An arginine stands out from a helix of RuvA, the Holliday junction branch migration complex subunit from Synergistota, offering a binder both a charged tip and a long hydrocarbon stem. Nearby, leucines lie among glutamates and lysines. An 83-residue minibinder covers this mixed surface, mainly with its second and third helices.

Target sequence: MLRFLAGNVHSIIDNIVVLEVNGLGLELLCTGRAVALCAEGQDATLVTYLHFSEAGPTLFGFADDRERALFLKLTTVKGVGGKMAMNILKAAPAERIISWILSSDVDSMVKIQGIGRKTAERLCFEMRPHLTGEDAEIPGDFFSSAGRKAETAMEALRSLGFTPADVGSVFRKLKESGALEGDDLTEEKILRLALKELKRN

Starting binder: SNEVKAEIKEKLKIMRELLPIARRLVRKDPKAAMALVIEIFHTMMDYLYYAEKVEVEEEKEEEFMRLLKENLQLFKILKRMLQ

Predicted complex (target, then binder):
């Protein structure tokens, strides 16, 4: 429903950001990274999710789409609602939470407020298929003219979720700029250049 | 700014912590290892975002390139295993 909100940051108190959008003061319950994108009196754009409960609507705020996606997947686990999912995302960066789940680090997860061992074990068990299945895409094959070293970089970008068009555009720009010329280029140097170019979007 | 430098240090720390975990998972659970390798690549994109905004010490860039090489090597191994 509300996918993102752009407006002026009216106030920040802890993890609550009030975003002014066309005269409306919208209260967002945010992750720590989302709060870090905000400064009072300045414009901000946040990724959002509107949740409805018996207590009424709640707007959740995120730093990016990956944080939002993890939040939504967490809420599919029995006993994990919006408040608990947000507590998880406030306790550590998404990458660390994913690492705990994938390595079954229940001891780290039980330190999160409101999470007992039973819930932590359920999270590790039920979330793992979502994280491994969704991330196991088959790399696409294109731009064989970019050479074998570029092929590995392209496959990595496709596994990150970039489209063939995105990857093609990046390597076209790198080739046109001359960045792919030279005998001393390694696979990791090529990937660094491509990742940097993709960030400029 | 000091906030950008703090983010750079944090992203490098996350990469350092996650890579050994991914390496240990390669034989035991290749799908979980691949998922973690992909998360490390996302952390590397975050690093590059912040690194563009300041002059990063040569030592930190050298460490980043070593971590990138290692993660890419794990990616290649896992891709063959999961094929």

All structures here are computed, and every verdict on binding is a prediction drawn from them, not a measurement. Each variant is compared with the baseline, the best design up to that point.

## Variant 1: I38L

Given I38L, binding is expected to improve, and the change is kept. On binder helix 2, isoleucine rests against target Ser159, whereas leucine also reaches Leu160. Moving the side-chain branch outward plausibly covers more nonpolar surface, although binder Ala35 and Phe41 give up some packing.

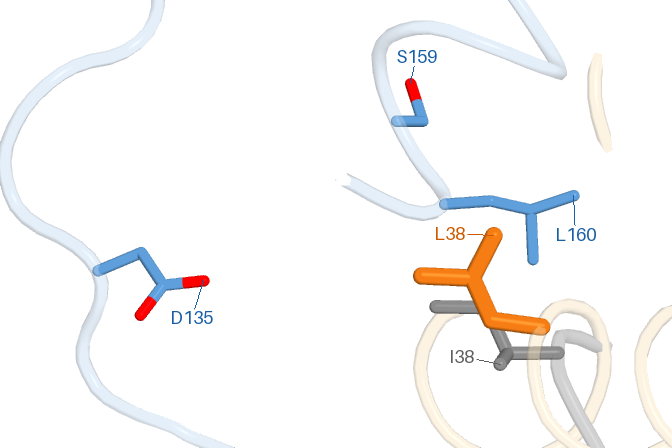
I38L beside target Asp135, Ser159 and Leu160, with the old side chain gray, the new one orange and target residues blue. The close-ups each come from a single predicted structure, whose polar contacts are dashed; the discussion ignores those that don't recur across predictions.

## Variant 2: I21E and H42R

Predicted affinity improves with I21E and H42R, and both enter the baseline. Position 21, on helix 1, only grazes target Ser99 and Ser103 in either form. Arg42, on helix 2, lies against target Arg66 and Leu160 as histidine did. Binder Met45 gains contact with target Leu198, which may help, but neither change can be credited alone.

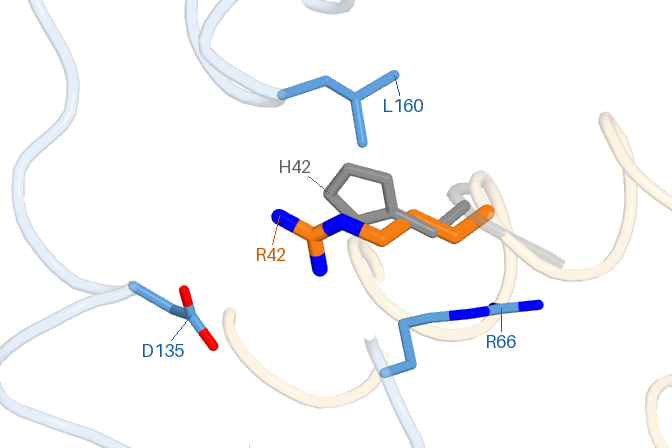
H42R with target Arg66, Asp135 and Leu160.

## Variant 3: N71S

N71S is modelled as a probably better binder and is carried forward. Neither asparagine nor serine at this helix 3 position keeps steady contact with the target. The binder settles differently, but local contacts do not explain the gain.

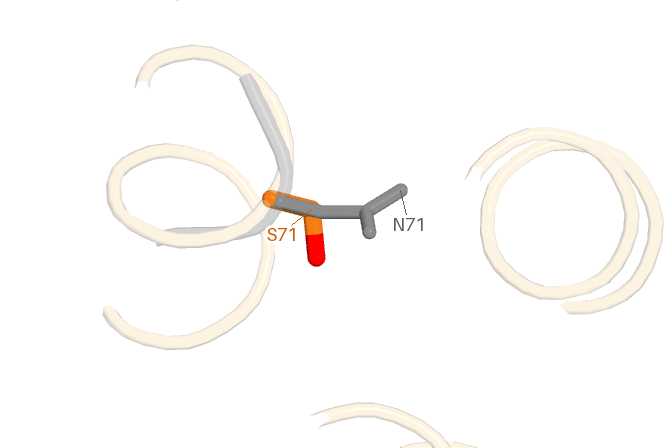
N71S, with the old binder laid onto the new pose and no target residue close enough to draw.

## Variant 4: E52D and K76D

The computed verdict on E52D with K76D is strongly detrimental, so the baseline stands. On helix 3, Lys76 touches target Thr152 and pairs with Glu187. Aspartate forfeits both contacts and sits near the like charge of target Glu155. This probably outweighs the salt bridges gained as the binder shifts, from its Asp52 to target Lys196 and from its Lys79 to Glu155, though the two changes are not separated.

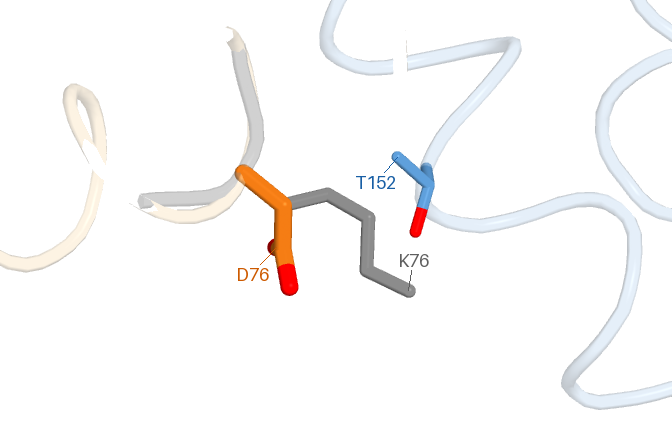
K76D near target Thr152, with the old binder laid onto the new pose.

## Variant 5: E61W and F75L

Should the binder carry E61W and F75L, its predicted affinity falls sharply, and both are dropped. On baseline helix 3, Glu61 forms a salt bridge with target Arg192, and Phe75 lies across target Glu155, Ala156 and Ser159. The variant cannot be placed reliably. Loss of the charge pair, the broad ring or both could be responsible.

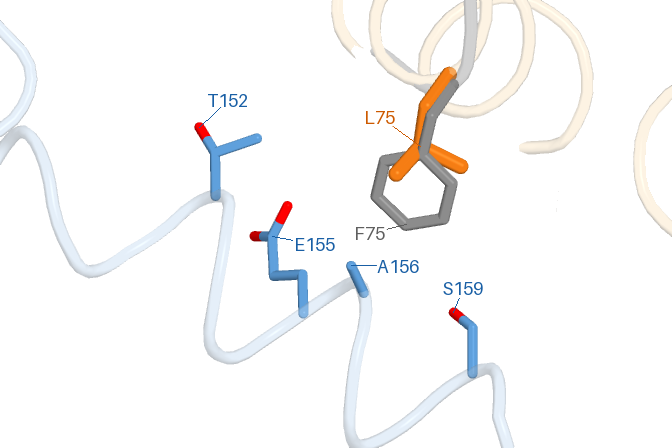
F75L laid onto the earlier pose, with target Thr152, Glu155, Ala156 and Ser159.

## Variant 6: M65F

The binder with M65F is predicted to be weaker than the baseline and is set aside. Met65, on helix 3, fits against target Glu188, Lys189 and Arg192. Phenylalanine loses Arg192 as the binder moves, suggesting that a rigid ring follows these long side chains less well than flexible methionine.

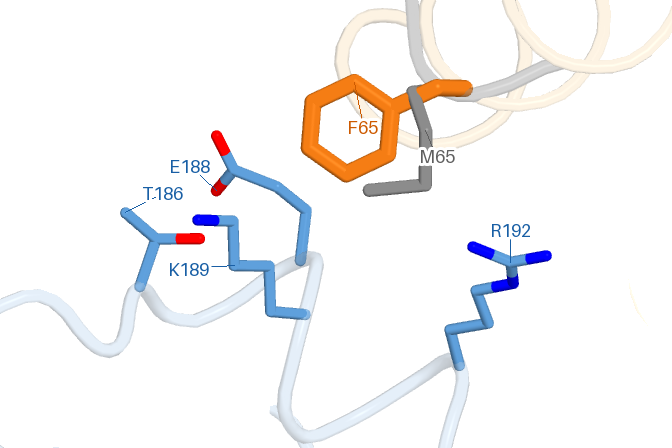
M65F with target Thr186, Glu188, Lys189 and Arg192.

## Variant 7: R42Y and M44A

With R42Y and M44A, both on helix 2, better binding is expected, and the pair joins the baseline. Tyr42 retains arginine's packing against target Leu160 and adds a hydrogen bond to its backbone. Position 44 merely brushes target Leu195 before and after. Elsewhere, contacts with target Lys199 give way to packing on Arg200 and Glu187. The new hydrogen bond is a plausible contributor, but its effect is not isolated.

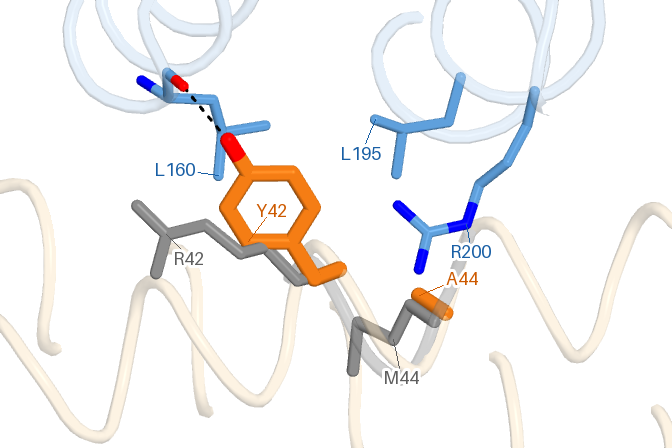
R42Y and M44A with target Leu160, Leu195 and Arg200.

## Variant 8: L68K

Modelled affinity is severely compromised by L68K, which is not kept. Leu68, on helix 3, nestles against target Leu191 and Arg192, while the lysine variant finds no dependable binding arrangement. A positive charge would probably be unwelcome between a leucine and an arginine.

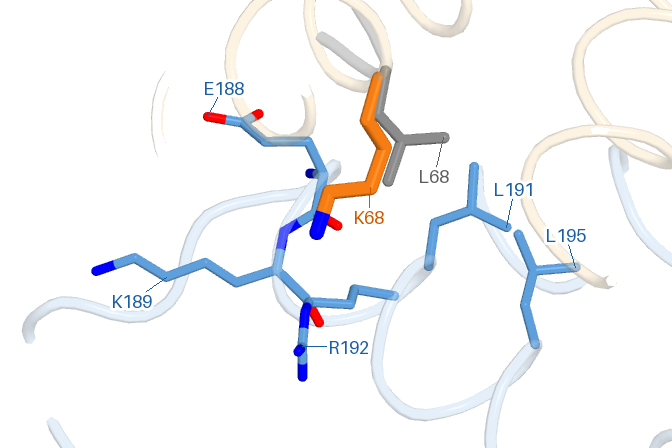
L68K laid onto the earlier pose, with target residues including Leu191 and Arg192.

## Variant 9: E52L

E52L is predicted to make a much worse binder and is discarded. Glu52, on helix 2, makes only glancing contact with target Lys196, yet leucine leaves the complex poorly defined. A negative charge may suit this basic neighborhood, but so slight a contact does not explain the size of the loss.

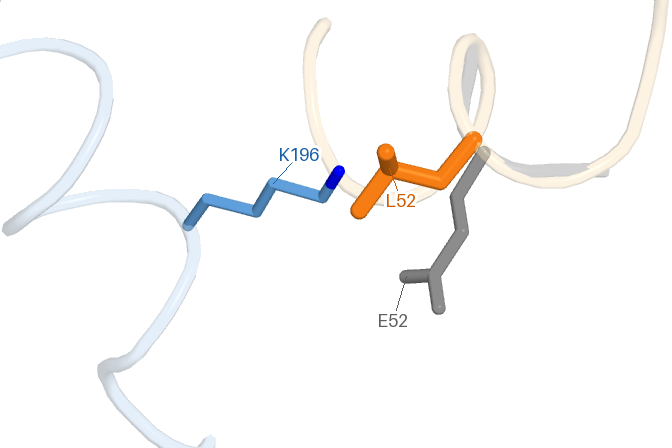
E52L laid onto the earlier pose, beside target Lys196.

## Variant 10: L68G and L72Y

The calculation judges L68G with L72Y highly detrimental, and neither is retained. Leu72, a turn along helix 3 from Leu68, fits among target Thr152, Glu187, Glu188 and Leu191. No trustworthy complex emerges for the variant. Glycine removes the side chain that covers target Leu191 and Arg192 and may loosen the helix, while tyrosine may be too bulky for its niche.

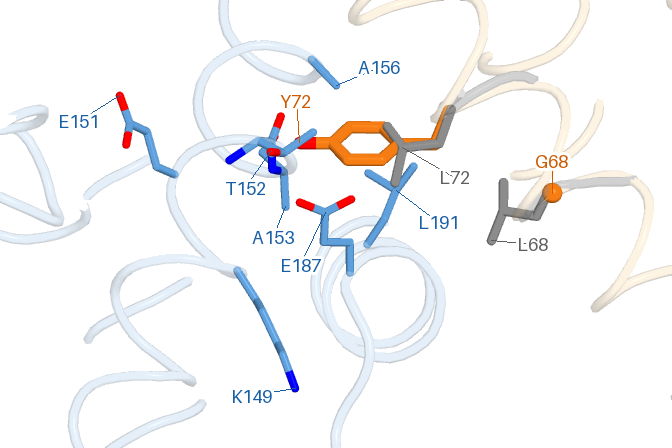
L72Y and L68G laid onto the earlier pose, with target residues including Thr152, Glu187 and Leu191.

## Variant 11: D46V and K76N

If the binder takes D46V and K76N, its expected affinity drops steeply, so the baseline holds. On helix 2, valine loses aspartate's faint contact with target Arg200. Asn76 only skims target Thr152 and Glu187, without lysine's salt bridge, and the binder shifts. Both replacements of Lys76 thus accompany large losses, which suggests that it matters, although neither is made alone.

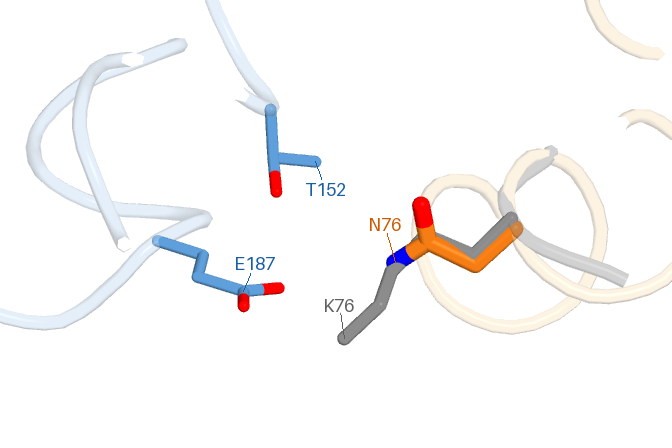
K76N with target Thr152 and Glu187.

## Variant 12: M45K and M65N

A binder bearing M45K and M65N is computed to be far weaker than the baseline and is passed over. Met45, on helix 2, spans target Phe162, Leu195, Leu198 and Arg200. Of these, lysine keeps only Leu198, adding a hydrogen bond to the backbone of target Lys199. Asn65 trades methionine's packing for a hydrogen bond to target Arg192. Polar contacts, including new helix 1 salt bridges in the shifted complex, apparently cannot repay the lost nonpolar packing.

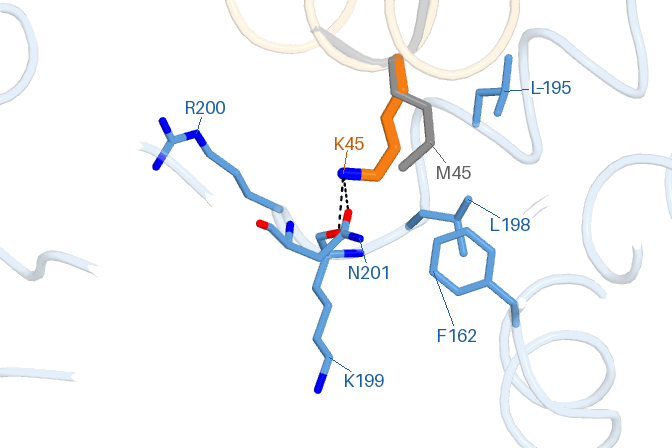
M45K near target Phe162, Leu195, Leu198 and Lys199, with the old binder laid onto the new pose.

## Variant 13: A44P and F75Y

Given A44P and F75Y, binding is expected to be greatly diminished, and the pair is rejected. Tyr75 still rests on target Ala156 and Ser159, and forms hydrogen bonds to Ser159 and the Glu155 backbone. Pro44, like alanine, scarcely meets target Leu195, and packing on target Arg200 and Glu187 is lost elsewhere. Proline may distort helix 2, so tyrosine's own effect remains unknown.

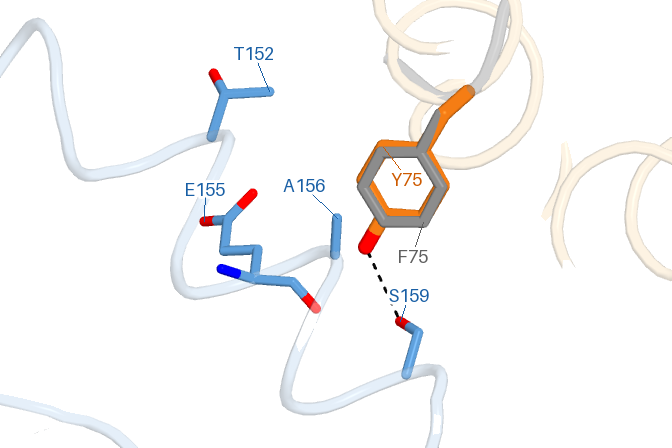
F75Y near target Thr152, Glu155, Ala156 and Ser159, with the old binder laid onto the new pose.

## Variant 14: M65H

Predicted affinity is compromised by M65H, and methionine stays. Histidine touches and hydrogen-bonds to target Glu188 but releases Lys189 and Arg192. Binder Glu61 also loses its salt bridge to that arginine, while contacts with target Lys199 return. As with phenylalanine, poorer coverage of Arg192 is a likely cost.

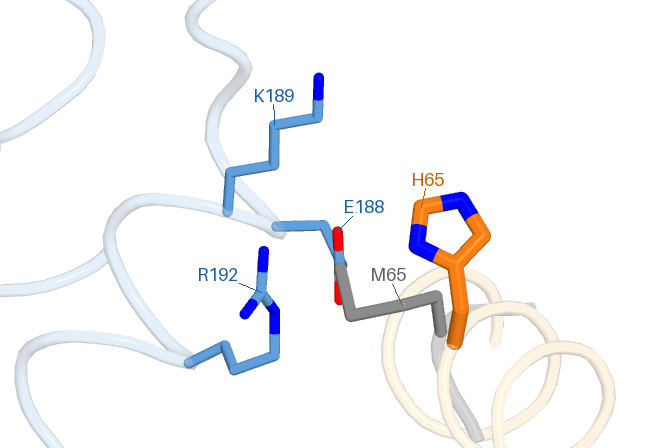
M65H with target Glu188, Lys189 and Arg192.

## Variant 15: F41V

F41V is modelled as a far poorer binder and is not adopted. From helix 2, Phe41 reaches target Ala156, Leu160 and Leu191, whereas valine meets Leu160 and Leu195. Binder Tyr42 also loses its hold on Leu160, and Met45 parts from target Leu198. The large ring appears both to fill space between target helices and to steady its neighbors.

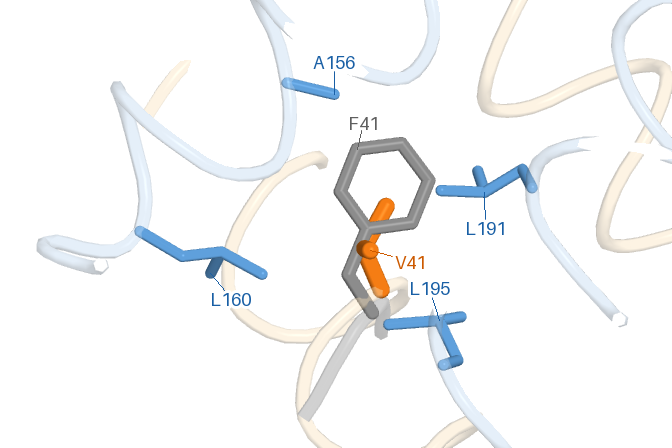
F41V with target Ala156, Leu160, Leu191 and Leu195.

## Variant 16: D46Q

The computed verdict on D46Q is detrimental, leaving the baseline unchanged. Asp46 lightly touches target Arg200, while glutamine has no lasting partner, and binder Tyr42 loses its packing and hydrogen bond with target Leu160. Aspartate's charge may help position helix 2 beside this basic loop.

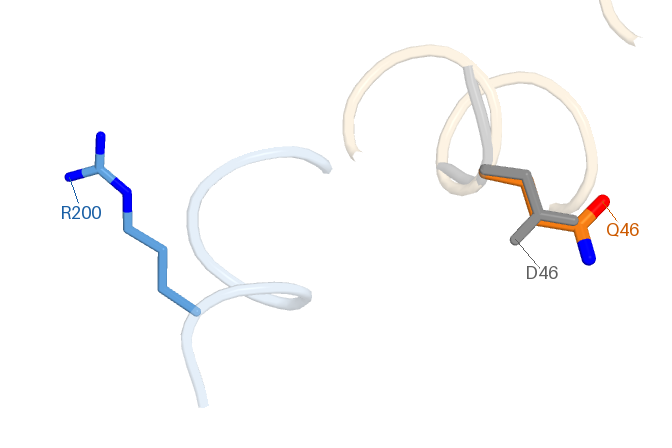
D46Q beside target Arg200.

## What the target favors

The best design is variant 7, which differs from the start by I21E, I38L, H42Y, M44A and N71S. It is predicted to bind far better than the starting binder, through a confidently modelled interface.

Final binder: SNEVKAEIKEKLKIMRELLPEARRLVRKDPKAAMALVLEIFYTAMDYLYYAEKVEVEEEKEEEFMRLLKESLQLFKILKRMLQ

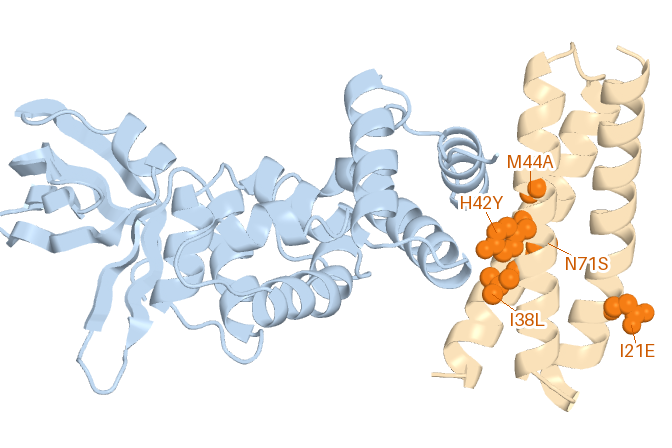
The final complex, with the target pale blue, the binder pale orange and side chains that differ from the start as orange spheres.

The predictions favor a nonpolar face on binder helices 2 and 3. On helix 2, Leu38, a large ring at 41 and Tyr42 gather around target Leu160, while Met45 and Leu48 cover target Leu195. On helix 3, leucines at 68 and 72 meet target Leu191, Phe64 and flexible Met65 lie against target Arg192, and Phe75 covers target Ala156 and its neighbors.

Around this face, the predictions favor complementary charges: binder Glu61 for target Arg192, binder Lys76 for target Glu187, and acidic side chains at 46 and 52 near target Arg200 and Lys196. Evidence is most direct at binder positions 38, 41, 46, 52, 65, 68 and 71, each changed alone, although the preference for Ser71 is unexplained. The predictions argue against shrinking or charging the nonpolar core, placing a ring at 65, trading broad packing for isolated hydrogen bonds and, probably, putting proline within helix 2.